The target was a nucleoside diphosphate kinase-like domain-containing protein from Bacteria candidate phyla.

Target sequence: MYKERTDLTYSYIKAENGMENAEEILRRLQEAGFKIIGQKLFRYTETTAKDLYGEHEGKHFYERLMTFTCSADVIALVLQKDNAVEAWRDFIGDTKKPAEGTIRYLFQIPNDGEKNVVHGTDKPERVREEALTPFPELAYLWE

Starting nanobody sequence: QVQLVESGGGLVQPGRSLRLSCAASGYTSSFNYRAWYRQAPGKQRELVASIYSGGLKFYADSVKGRFTISRDNGKNTVYLQMNSLKPEDTAVYYCNVRSGRYWGQGTQVTVSS

Predicted structure:
Amino acid sequence: MYKERTDLTYSYIKAENGMENAEEILRRLQEAGFKIIGQKLFRYTETTAKDLYGEHEGKHFYERLMTFTCSADVIALVLQKDNAVEAWRDFIGDTKKPAEGTIRYLFQIPNDGEKNVVHGTDKPERVREEALTPFPELAYLWE
Amino acid sequence: QVQLVESGGGLVQPGRSLRLSCAASGYTSSFNYRAWYRQAPGKQRELVASIYSGGLKFYADSVKGRFTISRDNGKNTVYLQMNSLKPEDTAVYYCNVRSGRYWGQGTQVTVSS
Repeated sequence: MYKERTDLTYSYIKAENGMENAEEILRRLQEAGFKIIGQKLFRYTETTAKDLYGEHEGKHFYERLMTFTCSADVIALVLQKDNAVEAWRDFIGDTKKPAEGTIRYLFQIPNDGEKNVVHGTDKPERVREEALTPFPELAYLWE
Repeated sequence: QVQLVESGGGLVQPGRSLRLSCAASGYTSSFNYRAWYRQAPGKQRELVASIYSGGLKFYADSVKGRFTISRDNGKNTVYLQMNSLKPEDTAVYYCNVRSGRYWGQGTQVTVSS
């Protein structure tokens, strides 16, 4: 059984528009009070992308999502803040109508589907699983 | 239309140096991200180094301390200085902008005794 935490979330800065704007995204998230616990260049493979997105298998966008996820190196992040999963998802904004000032408002090309700049873990119970793929060395945070 | 042209590859002995250049055209001057990837036979293309317009740089662990990425915005060109070359650095080297979006044709680097 793993230690429950509410103060961590997993994210990665996606290829193309995400990585293009990584300097500004990293600056803004820290100004907003997120502490970077882990940061590394990472390459998703078909296997690790399936671990992340396999619940979407069979959906019409799945193949595009998998191809894009594996297309280039990304910056993987473990972030700390109170109520981190919700705080991060609020900070990055909605994919379809991101609120003004959010990461997606600033950098997303509208209607660009899976190319929505940044990932945020959607459920607190999935944070550990998602984070340990690029950060096996951070397992101690949930012990 | 974005075009990327790599140059500077070749055959060299271990321990020697090469400098790769990637000239970009087609309205790329505003792009913040420039990178070098490489692909050895039978392997996946891997990131070697990247550089942002504000100076942020990343290097693969296998090249840290030996390779240096730099850019000349006036010439719209990114460079890779490769020192202390090893046989395992043998690969086709590709220029990349917009992180995965635009690729050059590649330039071969072969390090052989």

All structures and binding outcomes described here were computed, and none was measured in an experiment.

The first design made the binder replacements Y52→G + S53→H + S99→E, and predicted binding was greatly reduced. No reliable complex emerged. In the starting nanobody, Y52 in CDR2 had rested against target helix residues M19, A22 and E23, while S99 in CDR3 had shared a backbone hydrogen bond with target E16. Removing the ring and placing an acid near E16 were both plausible causes.

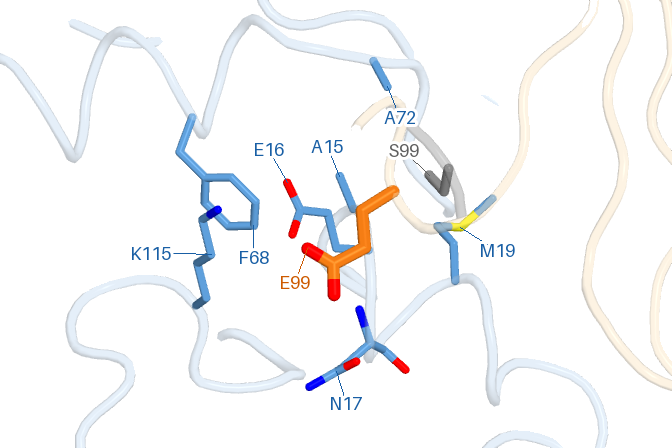
S99→E overlaid on the parent pose near target A15, E16 and M19, with the old side chain gray, the new one orange and target residues blue. Here and below, any dashes link polar atoms that lie close in one sampled model; a bond that most other predictions lack is treated as absent in the text.

Y33→F + Y52→F + G54→R outperformed the starting nanobody in silico and became the parent sequence. Binder position 33, in CDR1, shifted from target E20 to M19. F52 gave up the tyrosine's hydrogen bond to the M19 backbone but kept its packing and reached target I75. R54 retained a backbone hydrogen bond to target E23 and formed a salt bridge with E24, despite the target's positive R27 nearby. Either nonpolar packing or charge pairing could have supplied the gain.

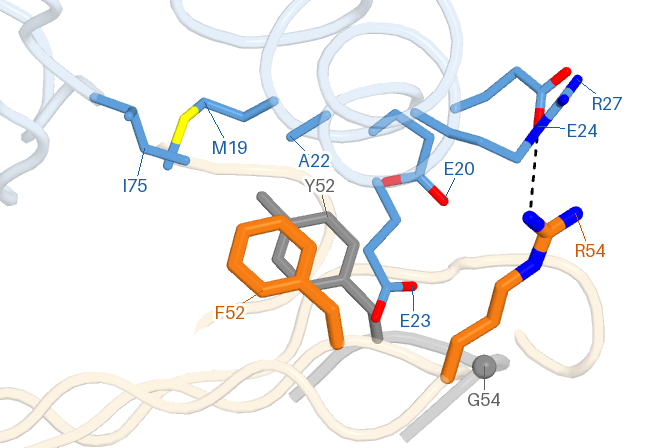
Y52→F and G54→R beside target M19, A22, E23, E24, R27 and I75.

On its own, F33→R was predicted to be deleterious. The arginine touched target M19 and E20, but binder F31 lost E20, and framework Y37 lost a hydrogen bond and packing with target D73. New contacts from binder F58 and S99 did not compensate. A nonpolar ring apparently suited M19 better than a charged chain did, even with an acid next door.

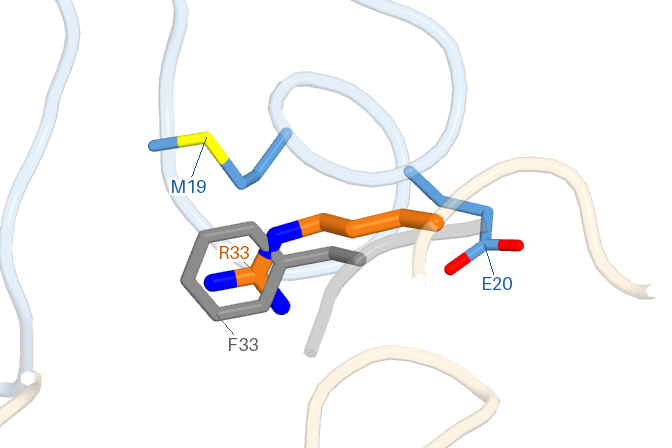
F33→R beside target M19 and E20.

With F31→Y + R54→Y + S99→A, the modelled interaction got weaker. Binder Y31 still lay against target E20, and Y54 held on to target E23 but could not form the salt bridge with E24. A99 kept target M19 and lost A15, while binder N32 stopped packing against E20. The missing charge pair was one possible cause among several.

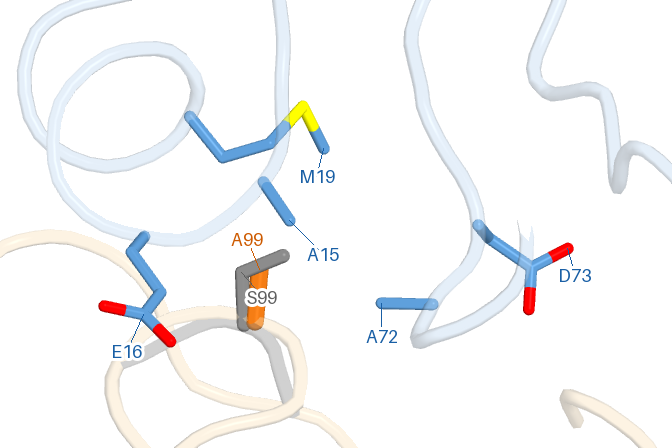
S99→A near target A15, E16 and M19.

The design carrying F31→H + F52→D + R98→Y was far less likely to bind, by the model, and could not be placed with confidence. In the parent sequence, F52 had covered a largely nonpolar target patch adjoining E23, where aspartate would probably be costly to bury and repelled as well. Binder R98's hydrogen bond to target N17 was also at stake.

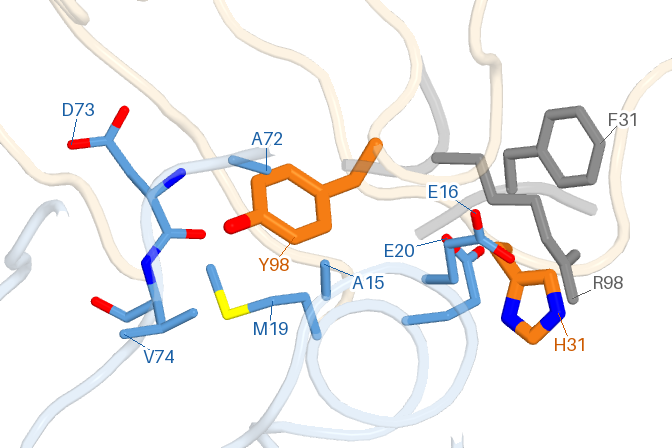
R98→Y and F31→H overlaid on the parent pose near target E16, M19 and E20.

F52→P + R54→D + F58→P underperformed badly in silico, leaving no dependable structure to inspect. The replacements removed two binder rings, including the one against target strand residues L41 and I75, and put an acid where arginine had paired with target E24. Proline also restricts the backbone and lacks an amide hydrogen, so CDR2 may have been distorted.

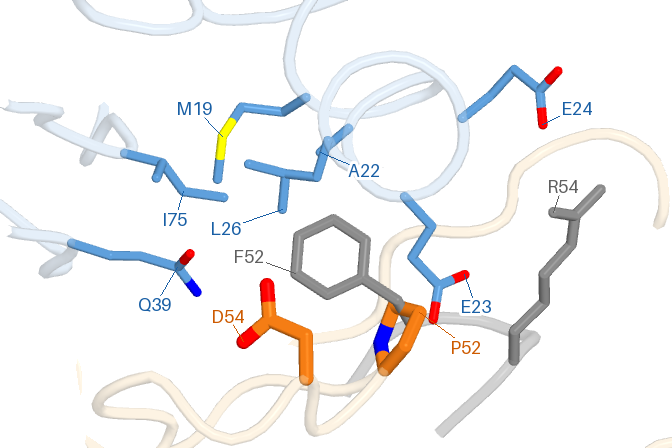
F52→P and R54→D overlaid on the parent pose near target M19, A22, E23 and E24.

Predicted binding fell sharply with the single replacement N32→Y. The binder's asparagine had held target E20 through packing, a hydrogen bond from its own backbone and another to the target's backbone. Tyrosine kept only the bond from its own backbone, and a new bond between binder S53 and target E23 did not make up the difference. The site seemed to need a compact polar side chain.

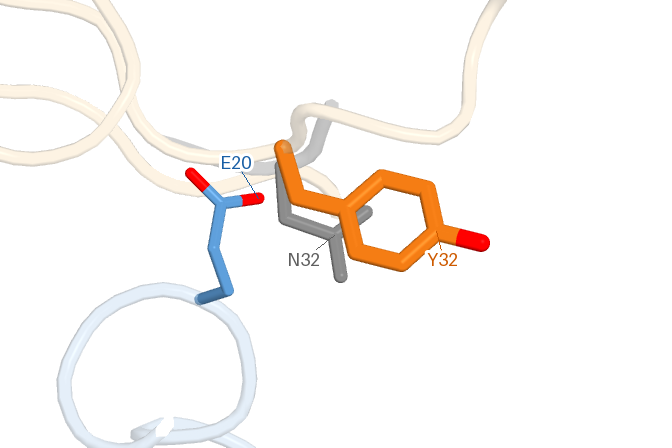
N32→Y beside target E20.

L56→M + S99→A + R101→K was predicted to be beneficial, and all three replacements entered the parent sequence. The binder's longer, flexible M56 kept its hold on target E23 and extended to L26. A99 stayed against target A15 and M19 and made a backbone hydrogen bond with E16, which K101 now contacted more fully. Since S99→A had also appeared in a weaker design, its own contribution remained uncertain.

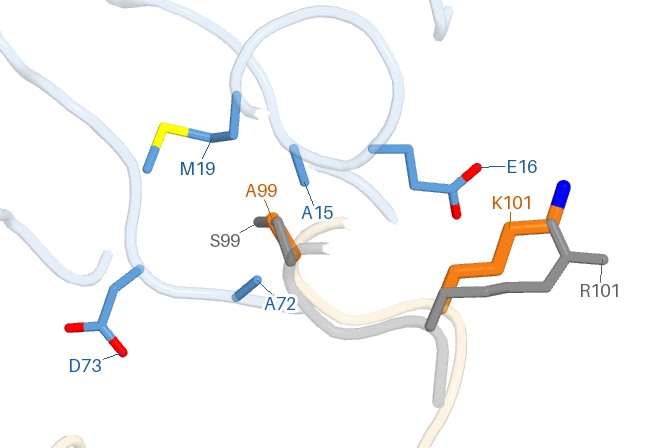
S99→A and R101→K near target A15, E16 and M19.

Restoring three starting residues through F52→Y + R54→G + A99→S made the modelled interaction much weaker. Binder Y52 regained its hydrogen bond to the target M19 backbone, and S99 matched alanine's contacts. G54, however, lost the packing against target E23 and the salt bridge with E24, and binder N32 and S53 each lost a hydrogen bond. This suggested that R54 was useful, without isolating it.

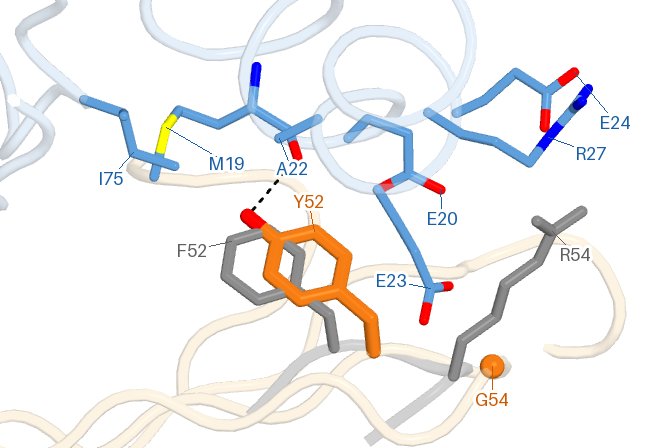
F52→Y and R54→G beside target M19, A22, E23 and E24.

F33→M + S50→Y + S53→R was predicted to be strongly deleterious. The binder's bulky new Y50 reached target M19 and L41, but position 33 lost M19 and its backbone bond to E20. Position 53 lost its bond to target E23, and binder Y37 lost contacts with D73. The tyrosine may have crowded a surface that F33 had already covered well.

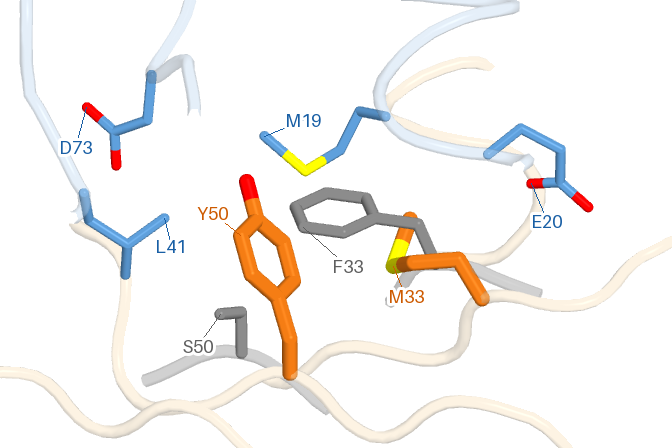
F33→M and S50→Y near target M19, E20, L41 and D73.

Predicted binding was greatly improved by F58→L, which was carried into the parent sequence. Leucine met the same target residues as phenylalanine, L41 and I75. Elsewhere, binder N32 exchanged its bond to the target E20 backbone for one to N21, F33 settled against E20, and framework Q44 reached target R43, while Y37 lost contacts with D73. The smaller side chain perhaps let the whole nanobody seat better, as its own contacts did not explain the gain.

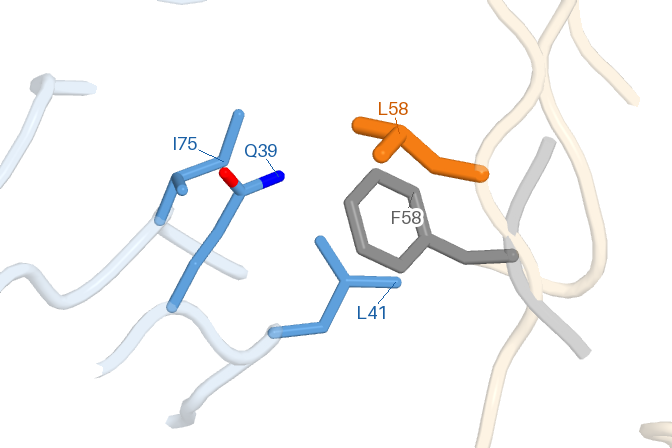
F58→L beside target Q39, L41 and I75.

The design with F33→Y + F52→L + G55→Y underperformed this parent sequence by a wide margin in silico. Binder Y33 preserved the contacts of F33, but L52 touched only target A22, losing M19 and E23, and Y55 lost glycine's backbone bond to E23. The two CDR2 replacements were therefore the likelier causes, with leucine apparently too small to span the helix surface.

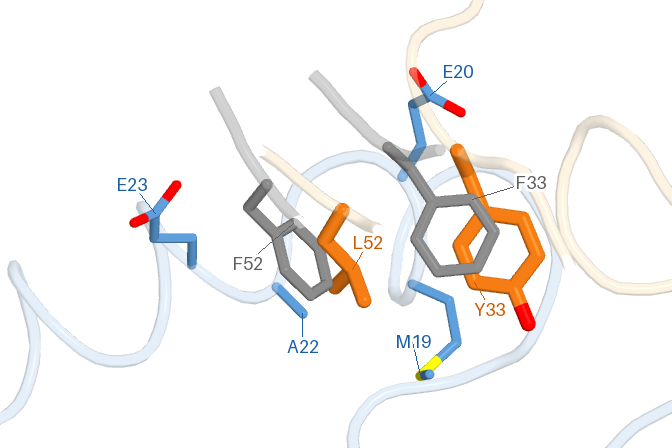
F52→L and F33→Y beside target M19, E20, A22 and E23.

By the model, N32→Y + F33→K + A99→Y left the nanobody much less likely to bind. Y32 made no lasting contact, and K33 kept only packing against target E20. Y99 gained target A15 but lost M19, as did binder positions 33 and 52, while R98 lost target N17 and E20. Uncovering M19 probably added to the cost already seen for tyrosine at position 32.

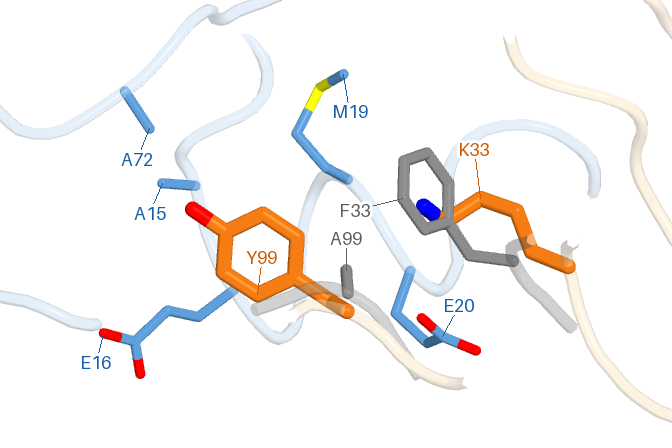
A99→Y and F33→K near target A15, E16, M19 and E20.

T28→I + F31→Y + S53→K left predicted binding essentially unchanged, and the parent sequence was retained. Binder position 28 had no stable contact before or after, while positions 31 and 53 only grazed target E20 and E23, respectively. Merely placing a lysine near an acid did not produce a salt bridge.

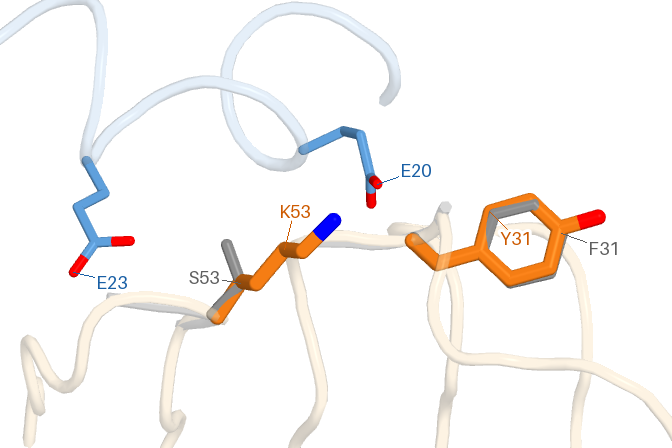
S53→K and F31→Y near target E20 and E23.

The modelled interaction weakened greatly with N32→F + S53→N + G55→L. Binder F32 kept a backbone bond to target E20 but lost the packing there and the bond to N21. N53 and L55 both bonded to target E23 through their backbones, and binder Y37 regained D73, although Q44, L47 and R98 each lost a contact. An aromatic residue at position 32 was again a likely cause, though replacing glycine may also have strained the loop.

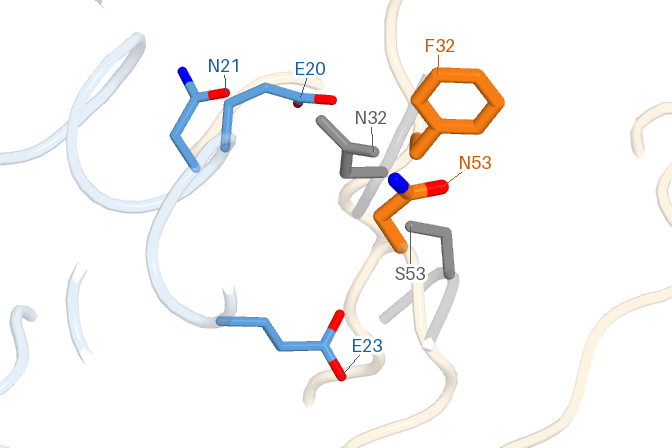
N32→F and S53→N near target E20, N21 and E23.

S30→R + F31→Y + S53→K was predicted to be about neutral and was not adopted. Binder S30 had only brushed target E20, and arginine found no steady partner. Y31 and K53 remained at the fringe of the interface, which probably explained the tolerance.

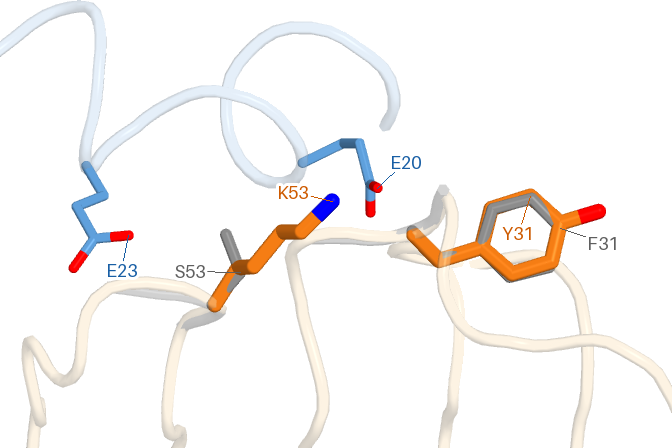
S53→K and F31→Y shown with target E20 and E23.

The best design overall was the one produced by F58→L, which carried Y33→F + Y52→F + G54→R + L56→M + F58→L + S99→A + R101→K relative to the start. It far outperformed the starting nanobody in silico, and its interface was predicted with confidence.

Final nanobody sequence: QVQLVESGGGLVQPGRSLRLSCAASGYTSSFNFRAWYRQAPGKQRELVASIFSRGMKLYADSVKGRFTISRDNGKNTVYLQMNSLKPEDTAVYYCNVRAGKYWGQGTQVTVSS

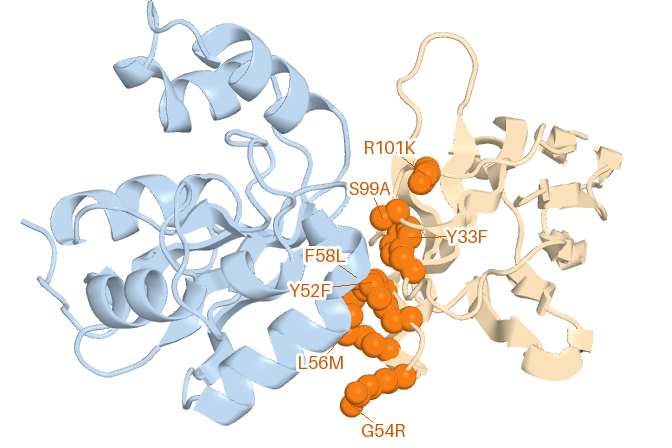
The whole final complex, with the target pale blue, the binder pale orange and side chains that differ from the start as orange spheres.

The predictions favored a binder that surrounded target M19 with nonpolar side chains and offered backbone hydrogen bonds to the acidic E20 and E23. On the binder, that meant phenylalanine at 33 and 52, a small residue at 99, and asparagine at 32 for polar contact around target E20 and N21. In CDR2, they favored leucine over phenylalanine at 58, against target L41 and I75, the only gain traced to a single replacement. Support for R54, G55 and M56 along the target helix came from combined replacements, and R54's salt bridge was absent from the final model. Binder R98 bonded to target N17, while framework Q44, R45 and L47 met the target's R43, L41 and D73 region.

The predictions disfavored aromatic residues at binder position 32 and positive charge at 33. With less certainty, they also argued against losing the ring at 52, putting acids or prolines into CDR2, and adding bulk at 50, 55 or 99. Peripheral positions 28, 30, 31 and 53 tolerated some replacements but offered no predicted gain.